# Fitting a nanobody to an immunity protein 63 domain

The surface this binder covers combines helices rich in aromatic side chains, a stretch of strands, and loops carrying several acidic residues. It belongs to the target, an immunity protein 63 domain-containing protein from *Cellulomonas bogoriensis*. The binder is a 115-residue nanobody (VHH) that meets it mainly through three loops, CDR1, CDR2 and CDR3.

Target sequence: MPFPTWVEEAAVTSAARTLKLDGPSRLTYLRAHLTRQISRLATEFGLEGDDGVPSFSADGESAPAVRVDASGRMHYVARERGRTIFDRTTHDPQELLYWCAKGMAYHAAWSVPVAPESAQDRRALIFATQARLLHRLNPQWAIRWRSEMLAKDWMAHDLAALLPDLPPPDGGR

Starting binder sequence: EVQLVESGGGLVQTGDSLRLSCAASGSLFGVPYMAWFRQAPGKQRELVARVFPSGKTVYADFAKVRFTISRDTAKQTVYLQMSSLRPEDTAVYYCAVPKDYDFYWGQGTQVTVSS

This is the structural model for those sequences.
């Protein structure tokens, strides 16, 4: 079974403490770590150098921007023509990486060269692709994404029926 | 929500060029690309070209030589430059964006190429 790449998140936090990095150095280390993990996600989704890959260099317009402030709070920011559409914040690198993975999976699902003719077939393909991409890397991400989709105000019953059933997480209990 | 307005269609002669425009209003957040489709009478709607936020372009085989898709990133506008037009290019041309797990469509602009 493939090992999720973000298990290293706890190791990175522990490494920063072990190295006794000062505040600015810890932020630099965190930014470098996030950059590496986002790059790994982009590779896993076939999006190397592609649109929709979040980065610290992004302005939030074409791809979401990632920022880390002086307190270590991470921002996931989308902007459109100078307006902030959203600015999600967390102190948990795993939460940030989930937001990145979710957005990249959506982008990857729409980037396939062939689009089905039927709207329902297209939606089903997009849902299945997102679920498969997320589940392969972290089954809990796929379960969470599916739950979030079902909770959306605009989720009609006919669209909800197109969401794939997911196997339970590896039961390892 | 998102509104798409096409313009630039019309009646032209074989061999002419024509430039279609599509202006998007509303939020394009999360939109992976903008696209042109066309639908000839009695035929299914078919992809012509798409352009990604990076400027990357993808064309249907029939369009690769004679058509060019481009975008103005600042204006949320996409263009289709069509050259060496043929009667078989006669169709309604639609601008489209994928958003919220659906395509948003413009109303279309008619292109008619006379022989």
């Amino acid at each position: 079974m493939p090992f999720p790449t973000w298990v290293e998140e706890a190791a990175v936090t522990s490494a920063a403490r072990t190295l006794k990095l000062d505040g600015p150095s810890r932020l630099t280390y965190l930014r470098a770590h996030l950059t590496r993990q986002i790059s790994r996600l982009a590779t896993e989704f076939g999006l190397e150098g592609d649109d929709g890959v979040p980065s610290f260099s992004a302005d939030g317009e074409s791809a979401p921007a990632v920022r880390v402030d002086a307190s270590g709070r991470m921002h996931y920011v989308a902007r459109e023509r100078g307006r902030t559409i959203f600015d999600r914040t967390t102190h948990d690198p795993q939460e940030l990486l989930y937001w990145c993975a979710k957005g990249m999976a959506y982008h990857a699902a729409w980037s396939v060269p062939v689009a089905p003719e039927s709207a329902q077939d297209r939606r089903a393909l997009i849902f299945a692709t997102q679920a498969r991409l997320l589940h392969r890397l972290n089954p809990q991400w796929a379960i969470r994404w599916r739950s979030e989709m079902l909770a959306k105000d605009w989720m009609a019953h006919d669209l909800a029926a197109l969401l794939p059933d997911l196997p339970p997480p590896d039961g390892g209990r | 929500e998102v509104q798409l307005v096409e313009s630039g269609g019309g009646l032209v002669q074989t061999g002419d060029s024509l430039r279609l425009s599509c202006a998007a209003s509303g939020s394009l957040f999360g939109v992976p690309y903008m696209a042109w489709f066309r639908q000839a009478p009695g035929k299914q709607r078919e992809l012509v070209a798409r352009v990604f936020p990076s400027g990357k372009t993808v064309y249907a085989d029939f369009a690769k030589v004679r058509f060019t898709i481009s975008r103005d990133t600042a204006k949320q506008t996409v263009y289709l430059q069509m050259s060496s037009l043929r009667p078989e290019d006669t169709a309604v041309y639609y601008c489209a964006v994928p958003k919220d797990y659906d395509f948003y469509w413009g109303q279309g602009t008619q292109v008619t190429v006379s022989s």

All structures and binding outcomes here are predicted, not measured. Residues are numbered sequentially along each chain, without an antibody numbering scheme. Each variant is made from, and compared with, the best design so far, called the template.

## 1. Y101→N/F103→W

How does Y101→N/F103→W look for binding? Poor: predicted binding deteriorates, so the starting design remains the template.

In CDR3, Y101 lies against target Y106, I126, F127, Q130, M149 and W154. Asparagine retains a hydrogen bond to target Q130 but packs only against F127, and the backbone hydrogen bond to target R123 disappears. Binder W103 meets target W110 and R122 just as phenylalanine does, so the loss of the tyrosine ring is the likelier cause.

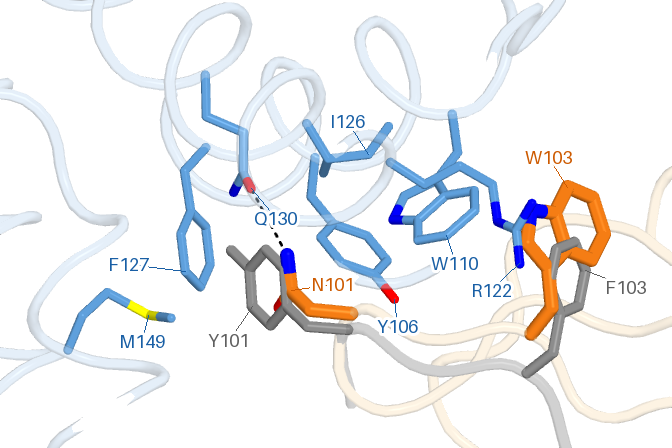
Y101→N/F103→W, with old side chains in gray, new ones in orange, and target residues including W110, F127 and Q130 in blue. Only one of the repeated predictions is pictured each time, with dashes for its possible hydrogen bonds; some don't hold up in repeat predictions, and the text doesn't count them.

## 2. P32→V/P53→S

Does P32→V/P53→S affect how the binder holds the target? It seems to: modelled binding improves, and this variant becomes the template.

In CDR1, P32 rests on target W110, whereas valine also reaches Y106 and H107. In CDR2, serine gives up most of proline's contact with target D51. Valine's broader packing among aromatic rings plausibly explains the gain, although neither edit is tested alone.

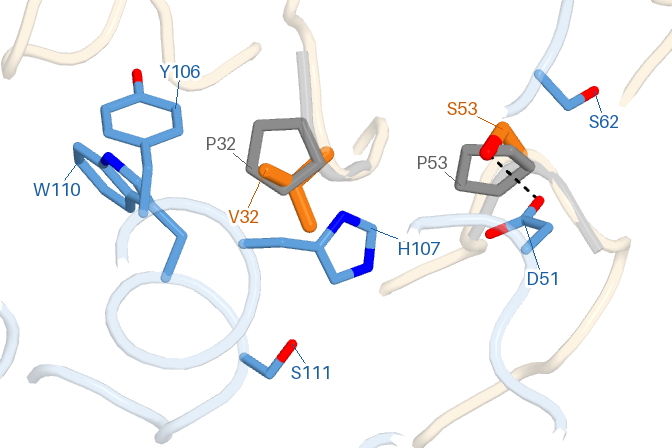
P32→V/P53→S beside target D51, Y106, H107 and W110.

## 3. S27→H/F103→T

Following S27→H/F103→T, how does the binder compare with the template? It is predicted to bind worse, and both edits are dropped.

In CDR1, S27 hydrogen-bonds to target E80, which histidine only grazes; binder F29 also loses its backbone bond to that glutamate. In CDR3, threonine scarcely reaches target W110 and R122, where the larger F103 ring sits. Either loss could account for the decline, despite a new backbone hydrogen bond from binder D100 to target Y106.

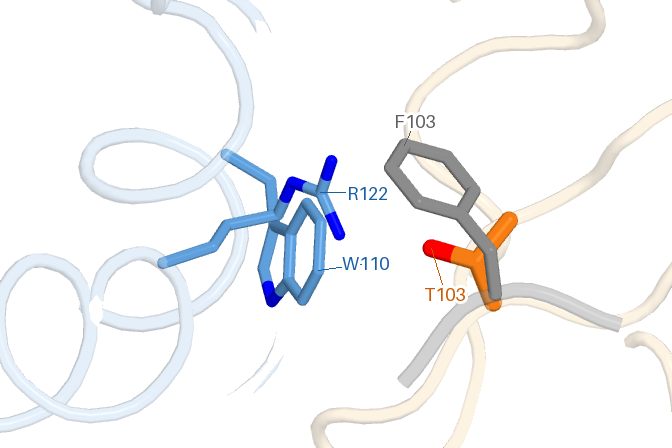
F103→T beside target W110 and R122.

## 4. G26→L/P98→M

Does G26→L/P98→M improve recognition of the target? No, predicted recognition is far worse, and the template stands.

G26 in CDR1 only brushes target R81, while P98 in CDR3 leans on target W110. The variant cannot be placed reliably on the target, so its contacts are unknown. Glycine permits unusual backbone angles and proline restricts them, so replacing either may change the shape of a loop.

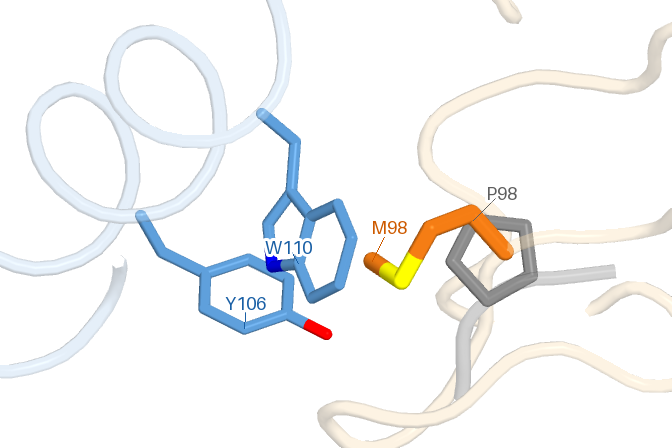
P98→M with target Y106 and W110.

## 5. P98→K/K99→S

How does P98→K/K99→S look for binding? Very poor: computed binding falls sharply, and the edits are discarded.

In the template's CDR3, P98 sits against target W110 and K99 makes only glancing contact with target Y106. No dependable arrangement emerges for the variant. One possibility is that a flexible, charged lysine is a poor substitute for a compact, rigid ring beside the target's tryptophan.

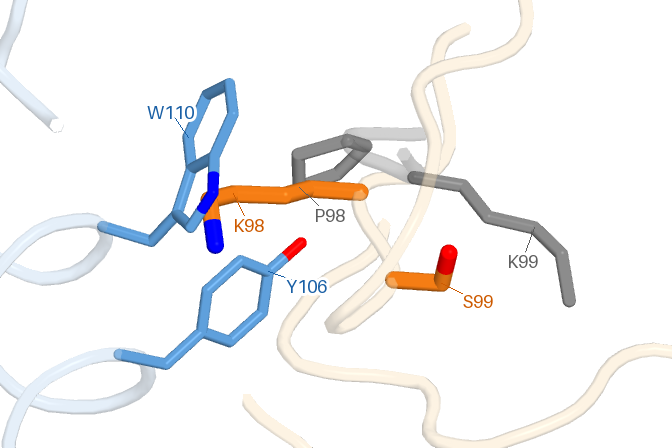
P98→K/K99→S laid onto the template's pose, near target Y106 and W110.

## 6. S27→N/Y101→N

Does S27→N/Y101→N change how the binder binds? Apparently so: predicted binding weakens greatly, and the template is kept.

These edits remove both the serine that bonds to target E80 and the tyrosine nestled among target Y106, F127 and M149. The modelled complex is too uncertain to show what the asparagines do. Y101→N also appears in variant 1, which casts suspicion on it, but its partner edit differs.

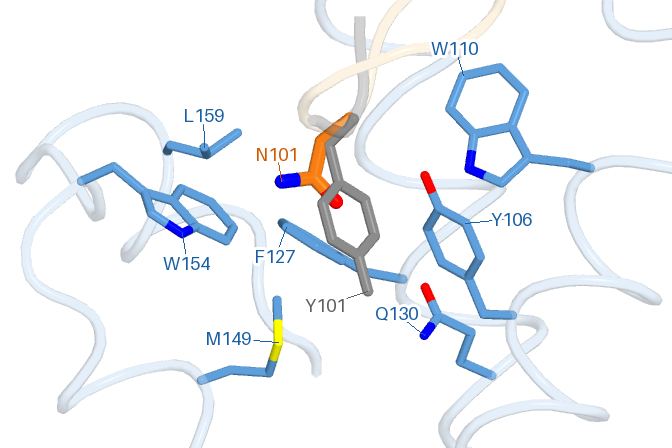
Y101→N among target Y106, F127, Q130, M149 and W154.

## 7. Y33→P/F52→V/F103→N

After Y33→P/F52→V/F103→N, how does binding compare with the template's? It is expected to be far weaker, so none of the edits is retained.

Each CDR loses an aromatic ring: binder Y33 and F103 both contact target W110, F103 also meets target R122, and binder F52 lies against target S111. Reduced packing is a reasonable explanation, though the variant has no trustworthy placement to confirm it.

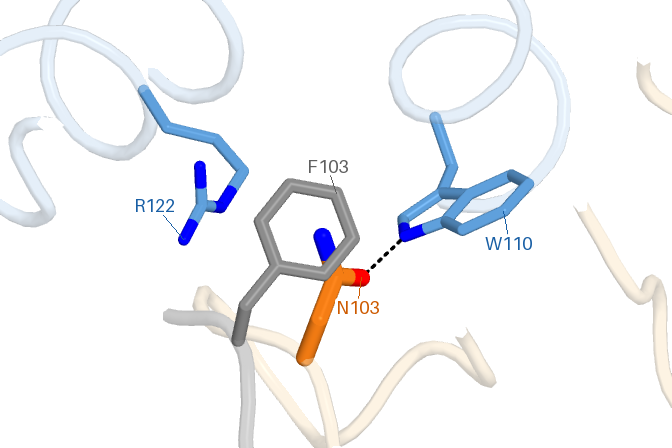
F103→N with target W110 and R122.

## 8. V32→T

Does V32→T confer better recognition of the target? No, modelled recognition worsens, and valine stays.

Threonine has nearly the shape of valine, with a hydroxyl replacing a methyl group. It keeps contact with target H107 but loses Y106 and W110, suggesting that this CDR1 position prefers a nonpolar surface. Contacts also shift elsewhere: binder Y33 gains a hydrogen bond to the backbone of target W110, while binder R50 and F52 lose contacts with target S111.

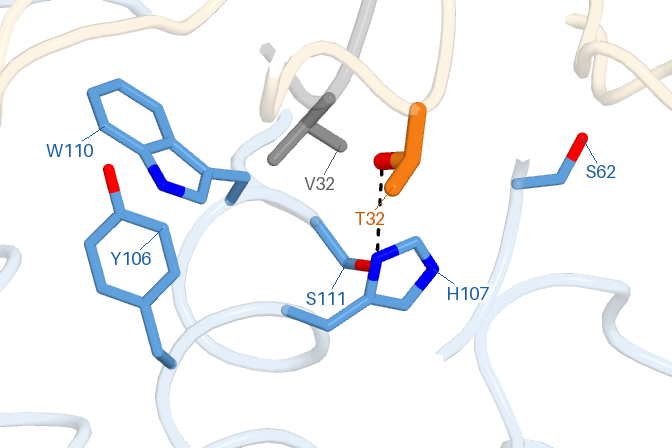
V32→T beside target Y106, H107, W110 and S111.

## 9. S27→D/Y101→W

How does S27→D/Y101→W look for binding? Very unfavorable: predicted binding deteriorates steeply, leaving the template unchanged.

Tryptophan preserves the contacts of binder Y101 and adds target K152. Aspartate at binder position 27, however, replaces a hydrogen bond to target E80 with a nearby like charge, and binder F29 loses its backbone bond to that residue. Repulsion is the more evident explanation, although a cost from the bulkier tryptophan cannot be excluded.

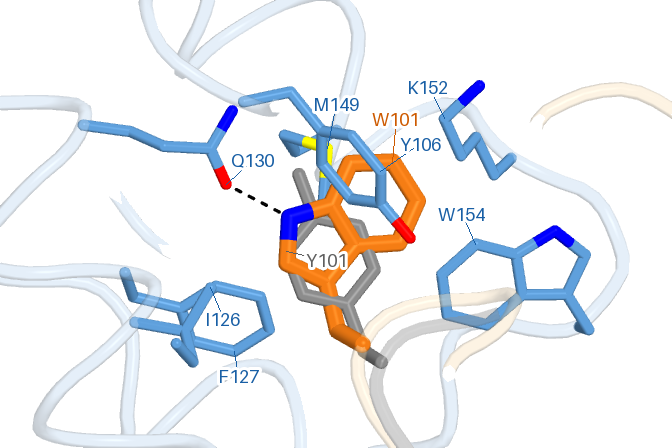
Y101→W among target Y106, F127, M149, K152 and W154.

## 10. S54→Y/Y101→D

Does S54→Y/Y101→D make a difference to binding? It seems to: computed binding is much weaker, and the variant is set aside.

In the template, CDR2's S54 contacts target D51 and bonds to it through the backbone, while binder Y101 occupies a largely hydrophobic pocket. The variant's position on the target is unresolved. Burying an aspartate in that pocket would probably be costly, and the new tyrosine might crowd the target's loop.

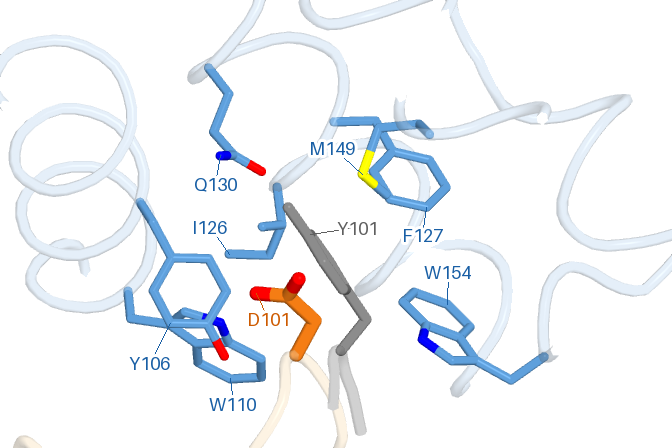
Y101→D laid onto the template's pose, among target Y106, I126, F127 and M149.

## 11. Y101→Q/F103→Q

Following Y101→Q/F103→Q, how does the binder fare against the template? It binds far worse in the prediction, and neither edit goes forward.

Binder Q101 still hydrogen-bonds to target Q130 and touches much of the pocket, but loses packing with target I126 and Q130 and the backbone bond to R123. Binder Q103 still meets target W110 and R122. With so much contact surviving, the likely lesson is that flexible, polar amides cannot match aromatic rings at one or both sites.

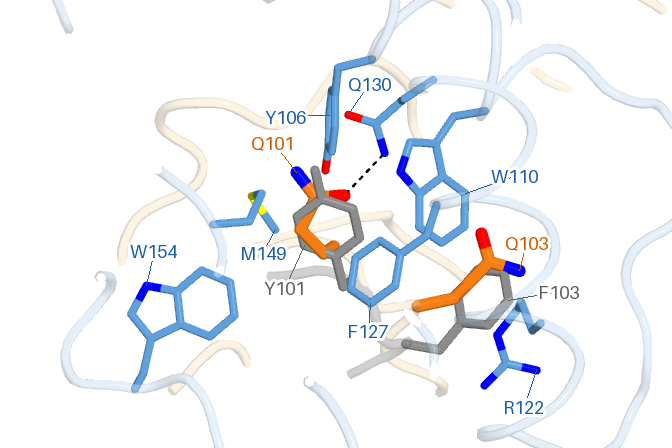
Y101→Q/F103→Q with target Y106, W110, R122, F127 and Q130.

## 12. L28→I/F29→W/V32→P

Does L28→I/F29→W/V32→P improve recognition of the target? Yes, predicted recognition improves, and all three CDR1 edits enter the template.

Binder F29 lies against target A78, I85 and F86. Tryptophan leaves I85 but extends to target E61, A63, P64 and E80, and hydrogen-bonds to the backbone of target G60, E61 and R79. Binder I28 keeps leucine's backbone bond to target E80, while the restored P32 contacts target H107 and W110.

With its larger ring and an NH that phenylalanine lacks, W29 is the most plausible contributor, but it is not isolated. CDR3 gains contacts too, including a hydrogen bond from Y101 to target W145.

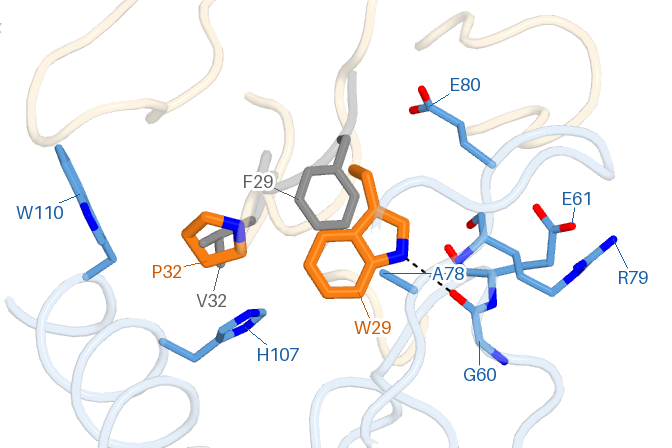
F29→W/V32→P with target G60, E61, R79, E80, H107 and W110.

## 13. G30→P/P98→A/Y101→S

How does G30→P/P98→A/Y101→S look for binding? Very poor: modelled binding drops a long way, and the template holds.

Binder G30 makes a backbone hydrogen bond to target H107 that is lost with proline, which has no backbone NH. Binder A98 still touches target W110, but S101 retains only target F127 from the tyrosine's pocket. Binder W29 also loses its bonds to target G60 and R79, so an underfilled pocket and a disturbed CDR1 may both contribute.

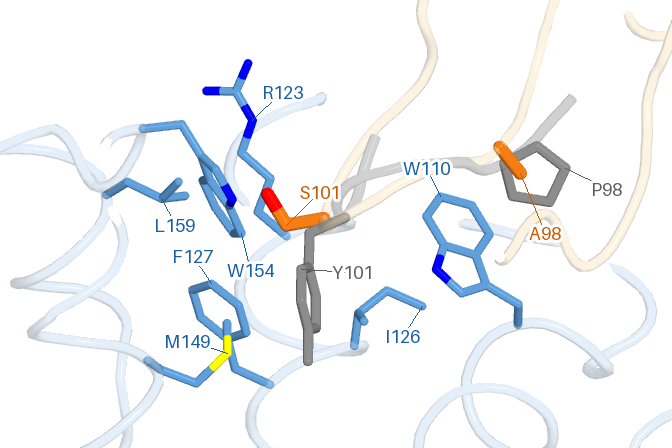
P98→A/Y101→S with target W110, R123, I126, F127 and M149.

## 14. R50→L

Does R50→L affect the binder's hold on the target? It appears to: predicted binding weakens, so arginine is retained.

From CDR2, R50 hydrogen-bonds to the backbone of target W110 and S111. Leucine's shorter side chain has no hydrogen-bond donor and finds no lasting contact. Losing this polar anchor probably explains the result, and perhaps also why binder P32 slips from target H107 and Y101 loses its bond to target W145.

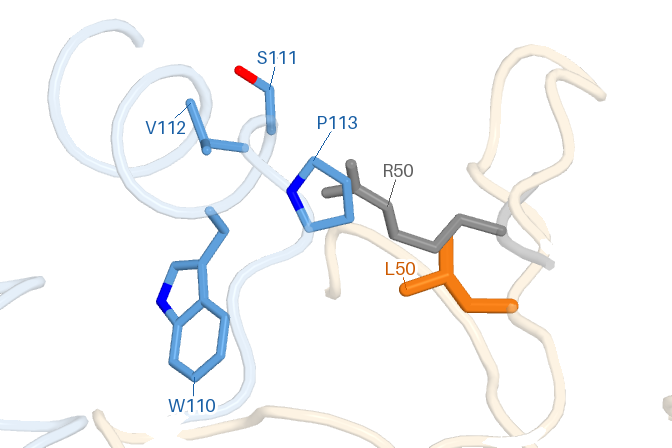
R50→L beside target W110, S111, V112 and P113.

## 15. K56→R

Following K56→R, how does the binder compare with the template? It is predicted to bind better, and the edit is carried forward.

Lysine at this CDR2 position has no persistent partner on the target. Arginine lies against target E48 and forms salt bridges with E48 and D51, while binder F52 gains contact with target D51. The charge is unchanged, so arginine's reach and broad guanidinium group probably matter. The gain comes despite losses elsewhere, including packing against target P116.

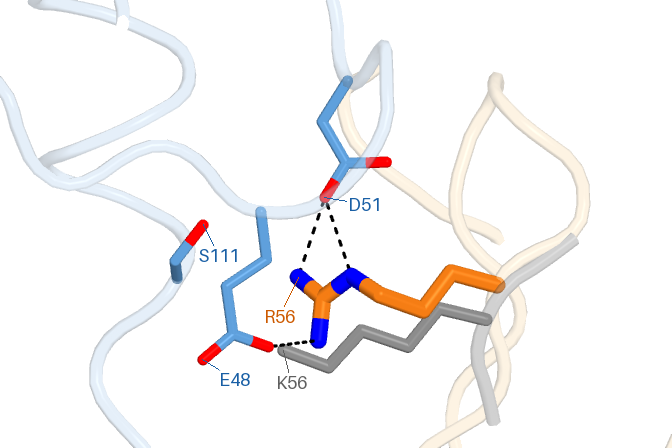
K56→R with target E48, D51 and S111.

## 16. P32→Y

Does P32→Y confer improved recognition of the target? No, computed recognition worsens, and proline remains.

In this template, P32 sits against target Y106 and W110. Tyrosine instead contacts target D51, G52 and H107, while binder F52 loses target S111 and framework Q76 loses its packing with target R81. The larger ring seems to fit the original niche poorly and to unsettle the interface.

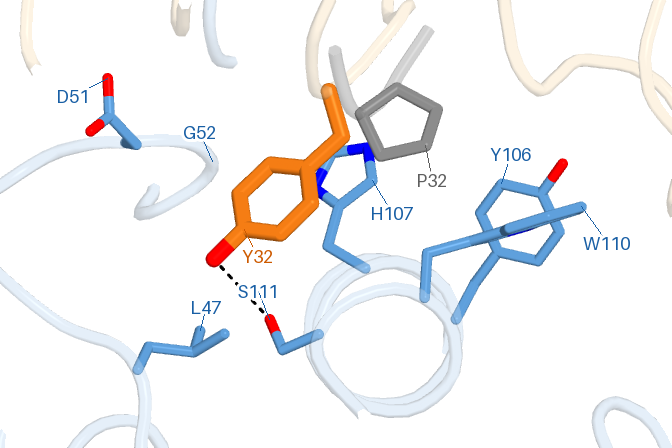
P32→Y among target D51, G52, Y106, H107 and W110.

## The final design

Variant 15 is the best overall and is predicted to bind far better than the starting design. It carries L28→I/F29→W/P53→S/K56→R, with position 32 back at its original proline.

Final binder sequence: EVQLVESGGGLVQTGDSLRLSCAASGSIWGVPYMAWFRQAPGKQRELVARVFSSGRTVYADFAKVRFTISRDTAKQTVYLQMSSLRPEDTAVYYCAVPKDYDFYWGQGTQVTVSS

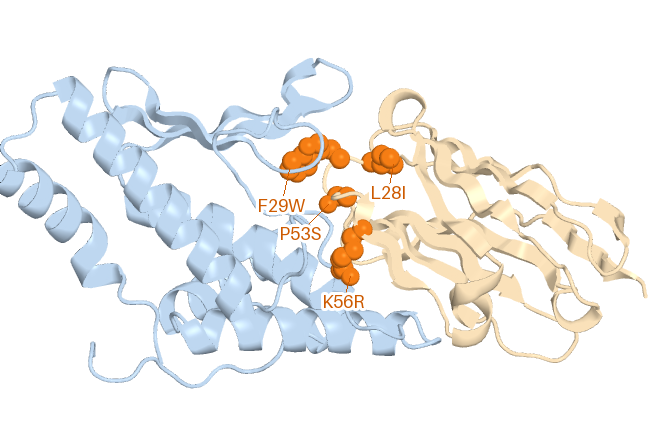
The final complex, with the target in pale blue, the binder in pale orange and side chains that differ from the start as orange spheres.

## What this target wants from a binder

Against the helices, the predictions favor aromatic and nonpolar packing. Binder Y101 fills the pocket around target F127 and bonds to Q130, while binder Y33, P98 and F103 gather around target W110. Every variant replacing one of these fares worse, though always with more than one edit. Binder position 32 suits compact, nonpolar proline or valine.

At the strands and loops, the favored design has binder S27 bonding to target E80 and W29 combining broad packing with bonds to the target backbone. Single edits support arginine at binder positions 50, reaching the backbone around target W110, and 56, pairing with target E48 and D51. Binder D102 forms a salt bridge with target R123, although its importance is untested.

The predictions argue against negative charge beside target E80, small or polar substitutes for the CDR3 aromatic rings, polarity or bulk at binder position 32, and giving up the proline at position 98.